# Side-chain swaps in a minibinder against an Actinomycetes NAD(P)H dehydrogenase (quinone)

The target is NAD(P)H dehydrogenase (quinone) from Actinomycetes.

Target sequence: MSPVHVVYAHPDPASFTREVLDAFVGGLSSYTVSDLYGSGFQPVLSAAEYARPASDPVPSDVAAEQESLDAAEVWAFVYPVWWADCPAMLKGWFDRVWTVGWAYKPGWGRVARRAVVLCTAGYTVAELEKSGVHQAMRTAMLTDRIGARASSSDFVVLGGSVLAGSDPAGWASLKADHLAHAAALARSL

Starting binder sequence: DITRADFENDNLEEKSPYERYLRAQAFVKYLRWDEGLSGAEAVAVASETYELDEESIKRLKKIFV

Structure prediction before any mutation:
Amino acid sequence: MSPVHVVYAHPDPASFTREVLDAFVGGLSSYTVSDLYGSGFQPVLSAAEYARPASDPVPSDVAAEQESLDAAEVWAFVYPVWWADCPAMLKGWFDRVWTVGWAYKPGWGRVARRAVVLCTAGYTVAELEKSGVHQAMRTAMLTDRIGARASSSDFVVLGGSVLAGSDPAGWASLKADHLAHAAALARSL
Amino acid sequence: DITRADFENDNLEEKSPYERYLRAQAFVKYLRWDEGLSGAEAVAVASETYELDEESIKRLKKIFV
């Protein structure tokens, strides 16, 4: 059984993304969650942090995030696709948490066995693929942000939530499939 | 490939206590995942290797033990 640390970013506790989070963690036997919006995580890298010497400790909130990731064998990132990317809150989390010596050289070592991205989108996956947005997001998250920090990784987009307005019955059916997928992904970890 | 020697040959004199802590943490992960040590065994080995202070040892135990 692999401990999973989940980094979750959505402002609305009634959102489809929150339902995905709940279905996902419901499939896990051991997990922790950084609820970035719910905890008020500070996403902006300060001038002082930018200038921090590699020899000095990171801020305590960054250290706490790093400790949660270090205690886990698996990392999961759960968020909505906004403007072809993750929310600024999660991007800022990477800006502040991915520090020298911990996330990259010098001193960089193996950090996670597996990392999974589980994000939600208004557009369908087919639409995101046709526009090139799917590949762009996959590359940013899996190749750069996760990179060699996990031995393997998955990029999963649960799309089509725009249907909630125009085809509520179709959306309800698709949403049920998405939630089952999230739970099954969790059980595979 | 990362090996035990990559950690044991680190130059401690050029490292701050925080840098030693970071390297020791990476060594704990190596010892657990590549050599199969328990968390307690890995923390003990890494703490000795990097001559960690008491606070750093407590932090590693909190994470891995």

All structures and binding outcomes here are computed predictions, and none has been tested by experiment.

## 1. K58A

Binder K58, in helix 4, has no lasting contact with the target. Once K58A is introduced, the design becomes a tighter binder in the prediction. A58 makes no consistent contact either, so the contacts do not explain the gain. This mutant becomes the working design.

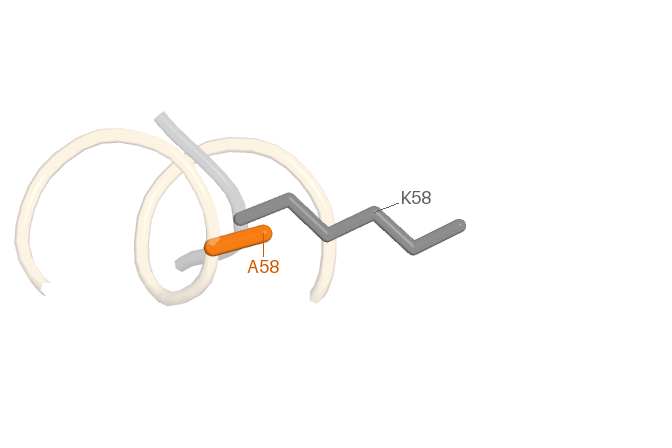
The K58A site, with no target residue near enough to draw; close-ups show the old side chain in gray, the new one in orange and target residues in blue. Each close-up shows one of several predicted models, with close polar atoms joined by dashes; a bond that most other predictions lack is treated as absent in the text.

## 2. W33F

Binder W33, in helix 2, lies against target loop residues R110, V111 and R113. Under W33F, the predicted interface becomes weaker. F33 still meets both arginines but loses V111, probably because its single ring covers less of the loop than the indole does. The working design keeps W33.

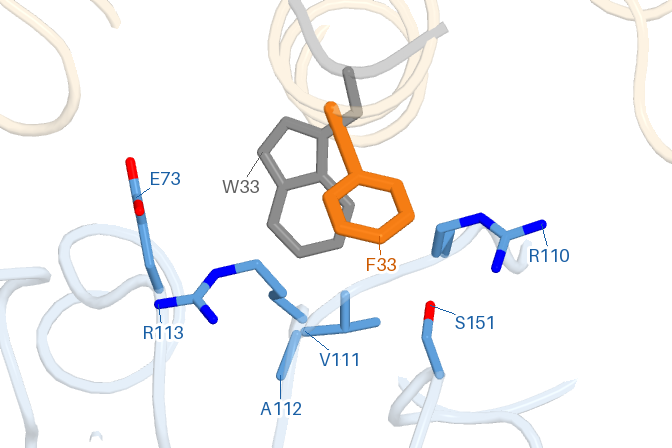
W33F with target E73, R110, V111, A112 and R113.

## 3. Y18V and W33F

This mutant pairs W33F with a second helix 2 swap, Y18V. Binder Y18 rests along target S55, D56 and P57, while W33 covers R110, V111 and R113. Against the target, the mutant is predicted to perform far worse than the working design, and it cannot be placed reliably. W33F alone costs less, which suggests that a short, branched valine adds to the loss by failing to span the loop as tyrosine does. Neither swap is kept.

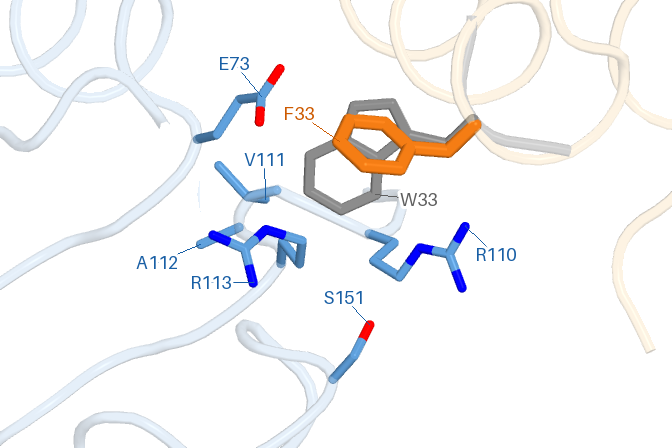
W33F, overlaid on the earlier design's pose, with target E73 and R110 to R113.

## 4. K29W

Binder K29, in helix 2, forms a salt bridge with target D70 and also touches V111. Once K29W is introduced, the design is expected to be a much weaker binder. No dependable binding geometry emerges. Tryptophan removes the charge that complements D70 and puts a rigid ring in place of a flexible chain, and either change could be responsible. K29 stays.

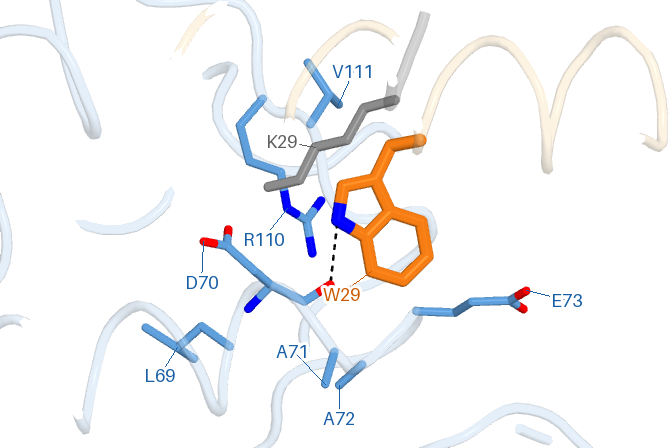
K29W with target L69, D70, A71, E73, R110 and V111.

## 5. L22Q and R32Y

Both swaps fall in helix 2, where binder L22 sits against target G101 and W102, and binder R32 pairs with target E73. Under the two swaps, the modelled interface becomes much weaker, and the binder's position is uncertain. Glutamine brings a polar amide to a nonpolar contact, while tyrosine cannot form the salt bridge. Their effects cannot be separated, and both are discarded.

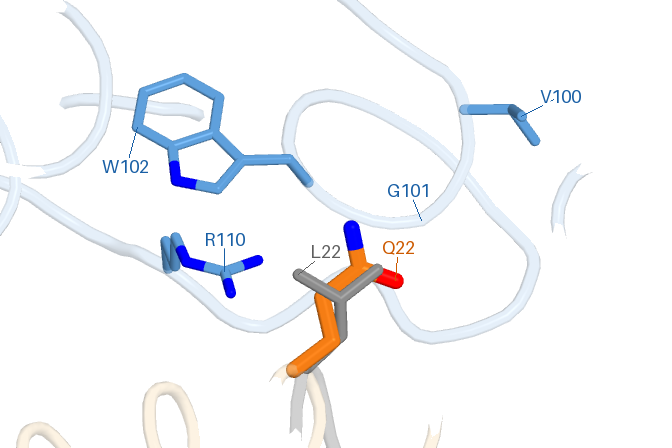
L22Q with target V100, G101, W102 and R110.

## 6. R59F and F64K

In helix 4, binder R59 forms a salt bridge with target E67, and binder F64 only grazes target D70. The mutant carrying R59F and F64K performs far worse than the working design in the prediction. It has no well-defined placement. Losing the charge pair with E67 is one possible cause, and losing an aromatic side chain that may support the binder's fold is another. Neither swap is tested alone or carried forward.

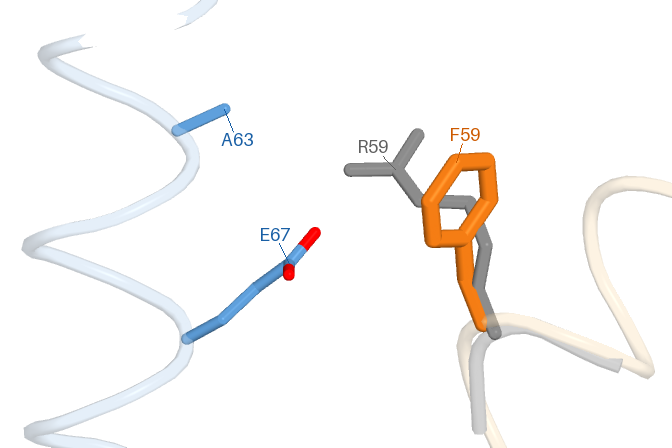
R59F, overlaid on the earlier design's pose, with target A63 and E67.

## 7. E19D

Binder E19, in helix 2, leans on target S55. Once E19D is introduced, the design becomes a much weaker predicted binder, with no trustworthy arrangement on the target. Aspartate keeps the charge but is one methylene shorter, so it may fall short of the loop. It is also less favorable in a helix. E19 is retained.

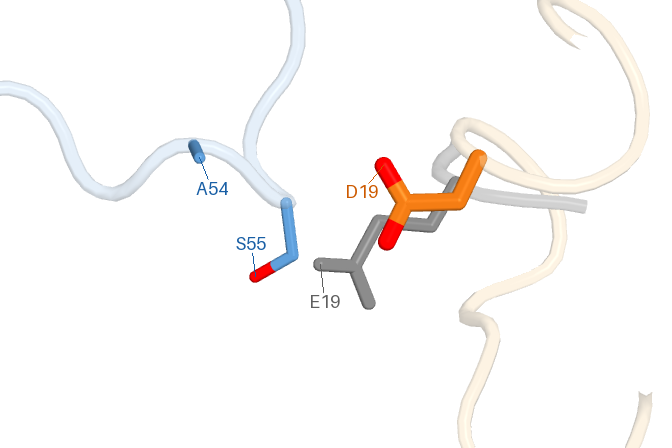
E19D with target A54 and S55.

## 8. K29V

This swap puts a small nonpolar residue in place of binder K29, which contacts target V111 and pairs with D70. Under K29V, the computed interface becomes much weaker. The binder's location is again unresolved. Since both a large and a small uncharged replacement fare badly, the likely requirement is lysine's positive charge and flexible reach. The working design is unchanged.

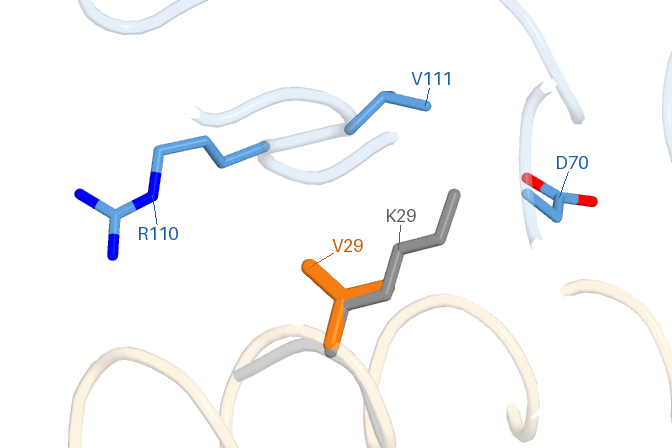
K29V, overlaid on the earlier design's pose, with target D70, R110 and V111.

## 9. Q25K

Binder Q25, one helical turn from K29, touches target D70 and hydrogen-bonds to it. Against the target, the Q25K mutant is predicted to perform far better than the working design. K25 stays against D70 and now forms a salt bridge with it, although binder R23 loses its contact with target G107. Replacing a neutral hydrogen bond with a charge pair probably drives the gain, giving this aspartate a second lysine partner. The mutant becomes the working design.

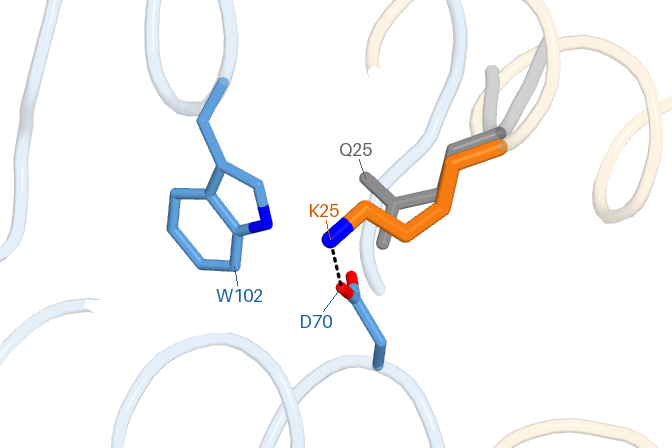
Q25K with target D70 and W102.

## 10. K25H

Binder K25 lies against target D70 and forms a salt bridge with it. Once K25H is introduced, the design is predicted to become a much weaker binder. No credible bound arrangement is found. Histidine is shorter, stiffer and mostly uncharged at neutral pH, so it probably reproduces neither lysine's charge pair nor glutamine's hydrogen bond. K25 stays.

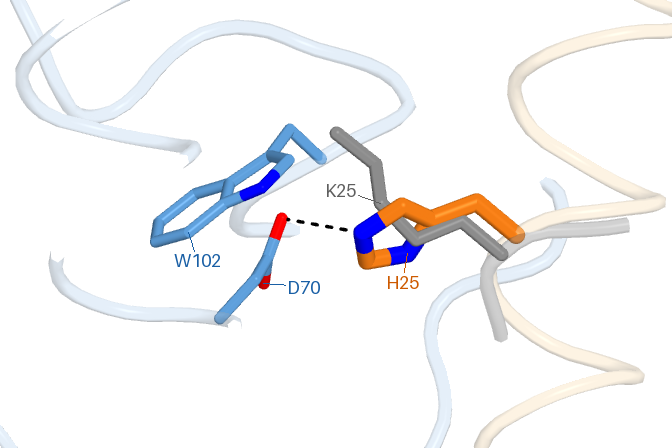
K25H with target D70 and W102.

## 11. L22F

Binder L22 nestles against target loop residues G101 and W102. Under L22F, the predicted interface becomes much weaker, and the model cannot settle on a position for the binder. Phenylalanine is still hydrophobic, so the likely problem is shape: a broad, flat ring may not fit where leucine does. The swap is dropped.

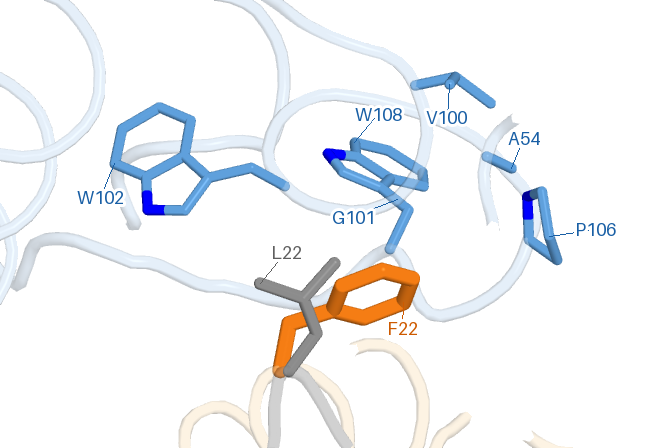
L22F with target V100, G101, W102, P106 and W108.

## 12. R23H and A26L

Binder R23 and A26, on adjacent turns of helix 2, both contact target W108. The mutant with R23H and A26L performs worse than the working design in the prediction. H23 only brushes target P106 and W108, while L26 reaches G107 as well as W108. The shorter histidine may give up useful contact, or the larger leucine may crowd the loop; the paired swaps leave this open. Neither is kept.

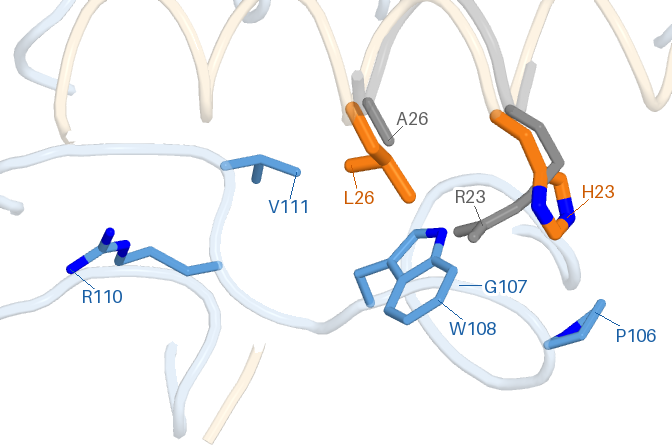
R23H and A26L with target P106, G107, W108, R110 and V111.

## 13. D34K

Binder D34, in helix 2, forms a salt bridge with target R110. Once D34K is introduced, the design is expected to bind much more weakly. Its placement becomes unreliable. The swap probably turns attraction to R110 into repulsion, so a lysine that suits the acidic surface around target D70 is a poor match here. D34 remains.

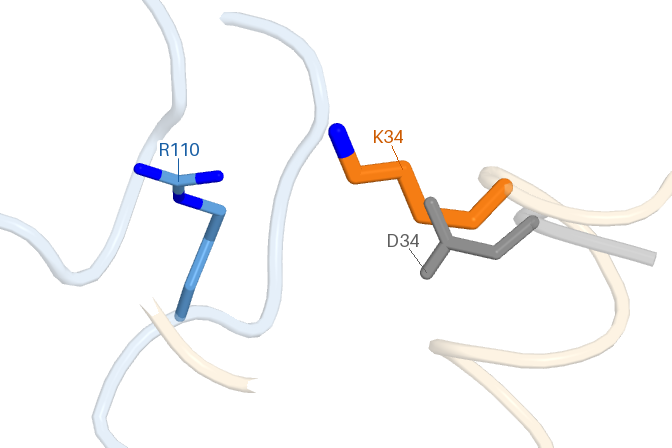
D34K with target R110.

## 14. E19Q and S56Q

In the working design, binder E19 touches target A54 and S55, while binder S56, in helix 4, has no regular partner on the target. Under E19Q and S56Q, the predicted interface becomes stronger. Q19 keeps the same contacts, Q56 makes no persistent ones, and binder R23 regains target G107. Removing a negative charge near target D56 without shortening the side chain may help, as may glutamine's greater helix preference over serine. Neither swap can be credited alone, and both enter the working design.

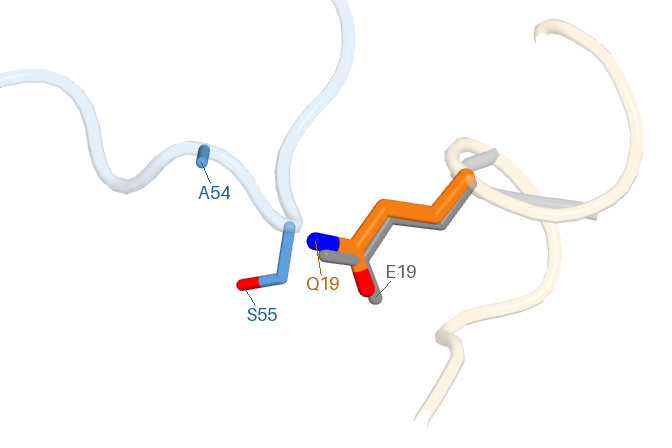
E19Q with target A54 and S55.

## 15. W33F

W33F is now made in the updated working design, where binder W33 covers target R110, V111 and A112. Against the target, this mutant is predicted to perform worse than the working design. F33 gives up all three contacts and meets target E73 and R113 instead. V111 is lost in both backgrounds, supporting the inference that the larger indole is needed to cover this loop. W33 is kept.

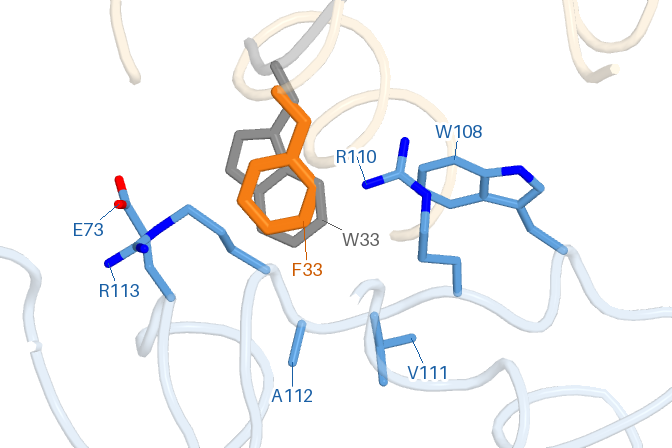
W33F with target E73, W108 and R110 to R113.

## 16. Y18R

Binder Y18 stretches across target S55, D56 and P57. Once Y18R is introduced, the design becomes a much weaker binder in the model, and no convincing complex results. Arginine could in principle pair with D56, but it lacks an aromatic ring to lay against proline and the loop backbone. Together with the Y18V double mutant, this suggests that the ring matters here. Y18 stays.

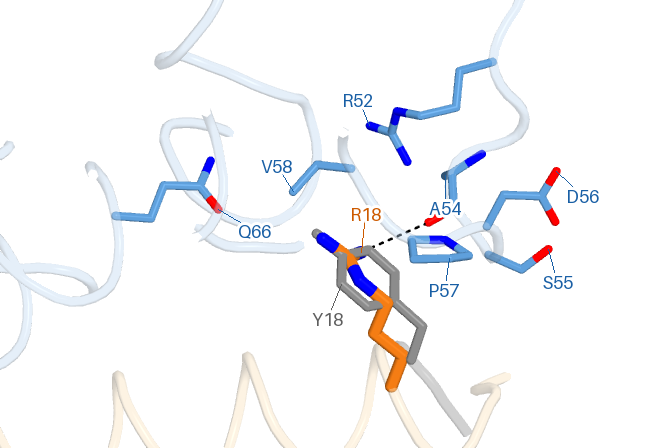
Y18R with target R52, S55, D56, P57 and Q66.

## 17. Q19E and K25A

Binder Q19 contacts target A54 and S55, and binder K25 pairs with target D70. Under Q19E and K25A, the computed interface becomes weaker. E19 touches only S55, and A25 scarcely reaches D70. Elsewhere, binder R32 loses its salt bridge with target E73, while binder I2 gains contact with target G109. The missing K25 charge pair is a plausible contributor, given the Q25K result, but the two swaps are not separated. Neither is adopted.

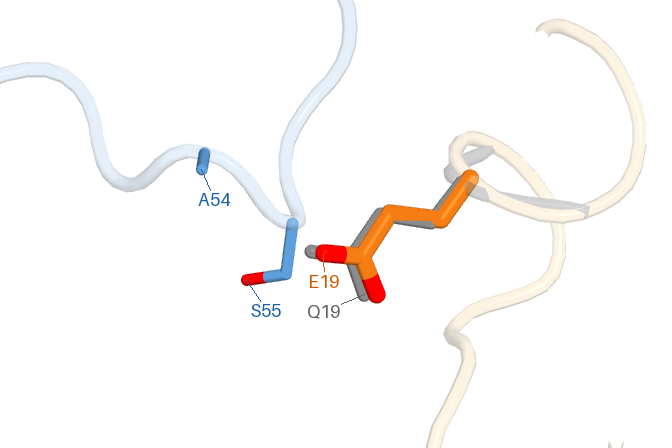
Q19E with target A54 and S55.

## Final design and what the target favors

The best design overall is the mutant from section 14, carrying E19Q, Q25K, S56Q and K58A. Its interface is modelled with confidence and is predicted to be far better than that of the starting binder.

Final binder sequence: DITRADFENDNLEEKSPYQRYLRAKAFVKYLRWDEGLSGAEAVAVASETYELDEEQIARLKKIFV

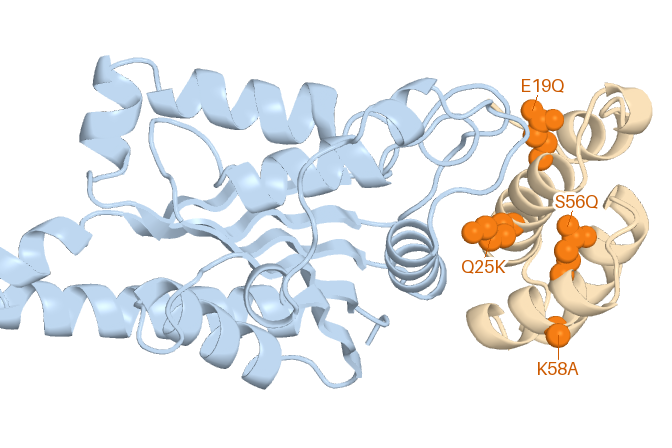
The final complex, with the target in pale blue, the binder in pale orange and side chains that differ from the start as orange spheres.

The predictions favor a binder whose helix 2 matches the target's local charges. Target D70 is best served by lysines at binder positions 25 and 29, whereas target R110 calls for an acidic partner at 34. Binder R32 and R59 add salt bridges to target E73 and E67, though each is changed only alongside another residue.

The target's loops favor particular shapes from the binder: tyrosine at 18 along S55 to P57, leucine at 22 against G101 and W102, and tryptophan at 33 over R110 to A112. Position 19 accepts glutamate or glutamine, with glutamine's advantage seen only in combined swaps.

The predictions argue against uncharged residues at binder positions 25 and 29, a positive charge at 34, a shortened side chain at 19, and loss of the ring at 18. Hydrophobicity alone is not enough either, since phenylalanine is a poorer substitute for both L22 and W33.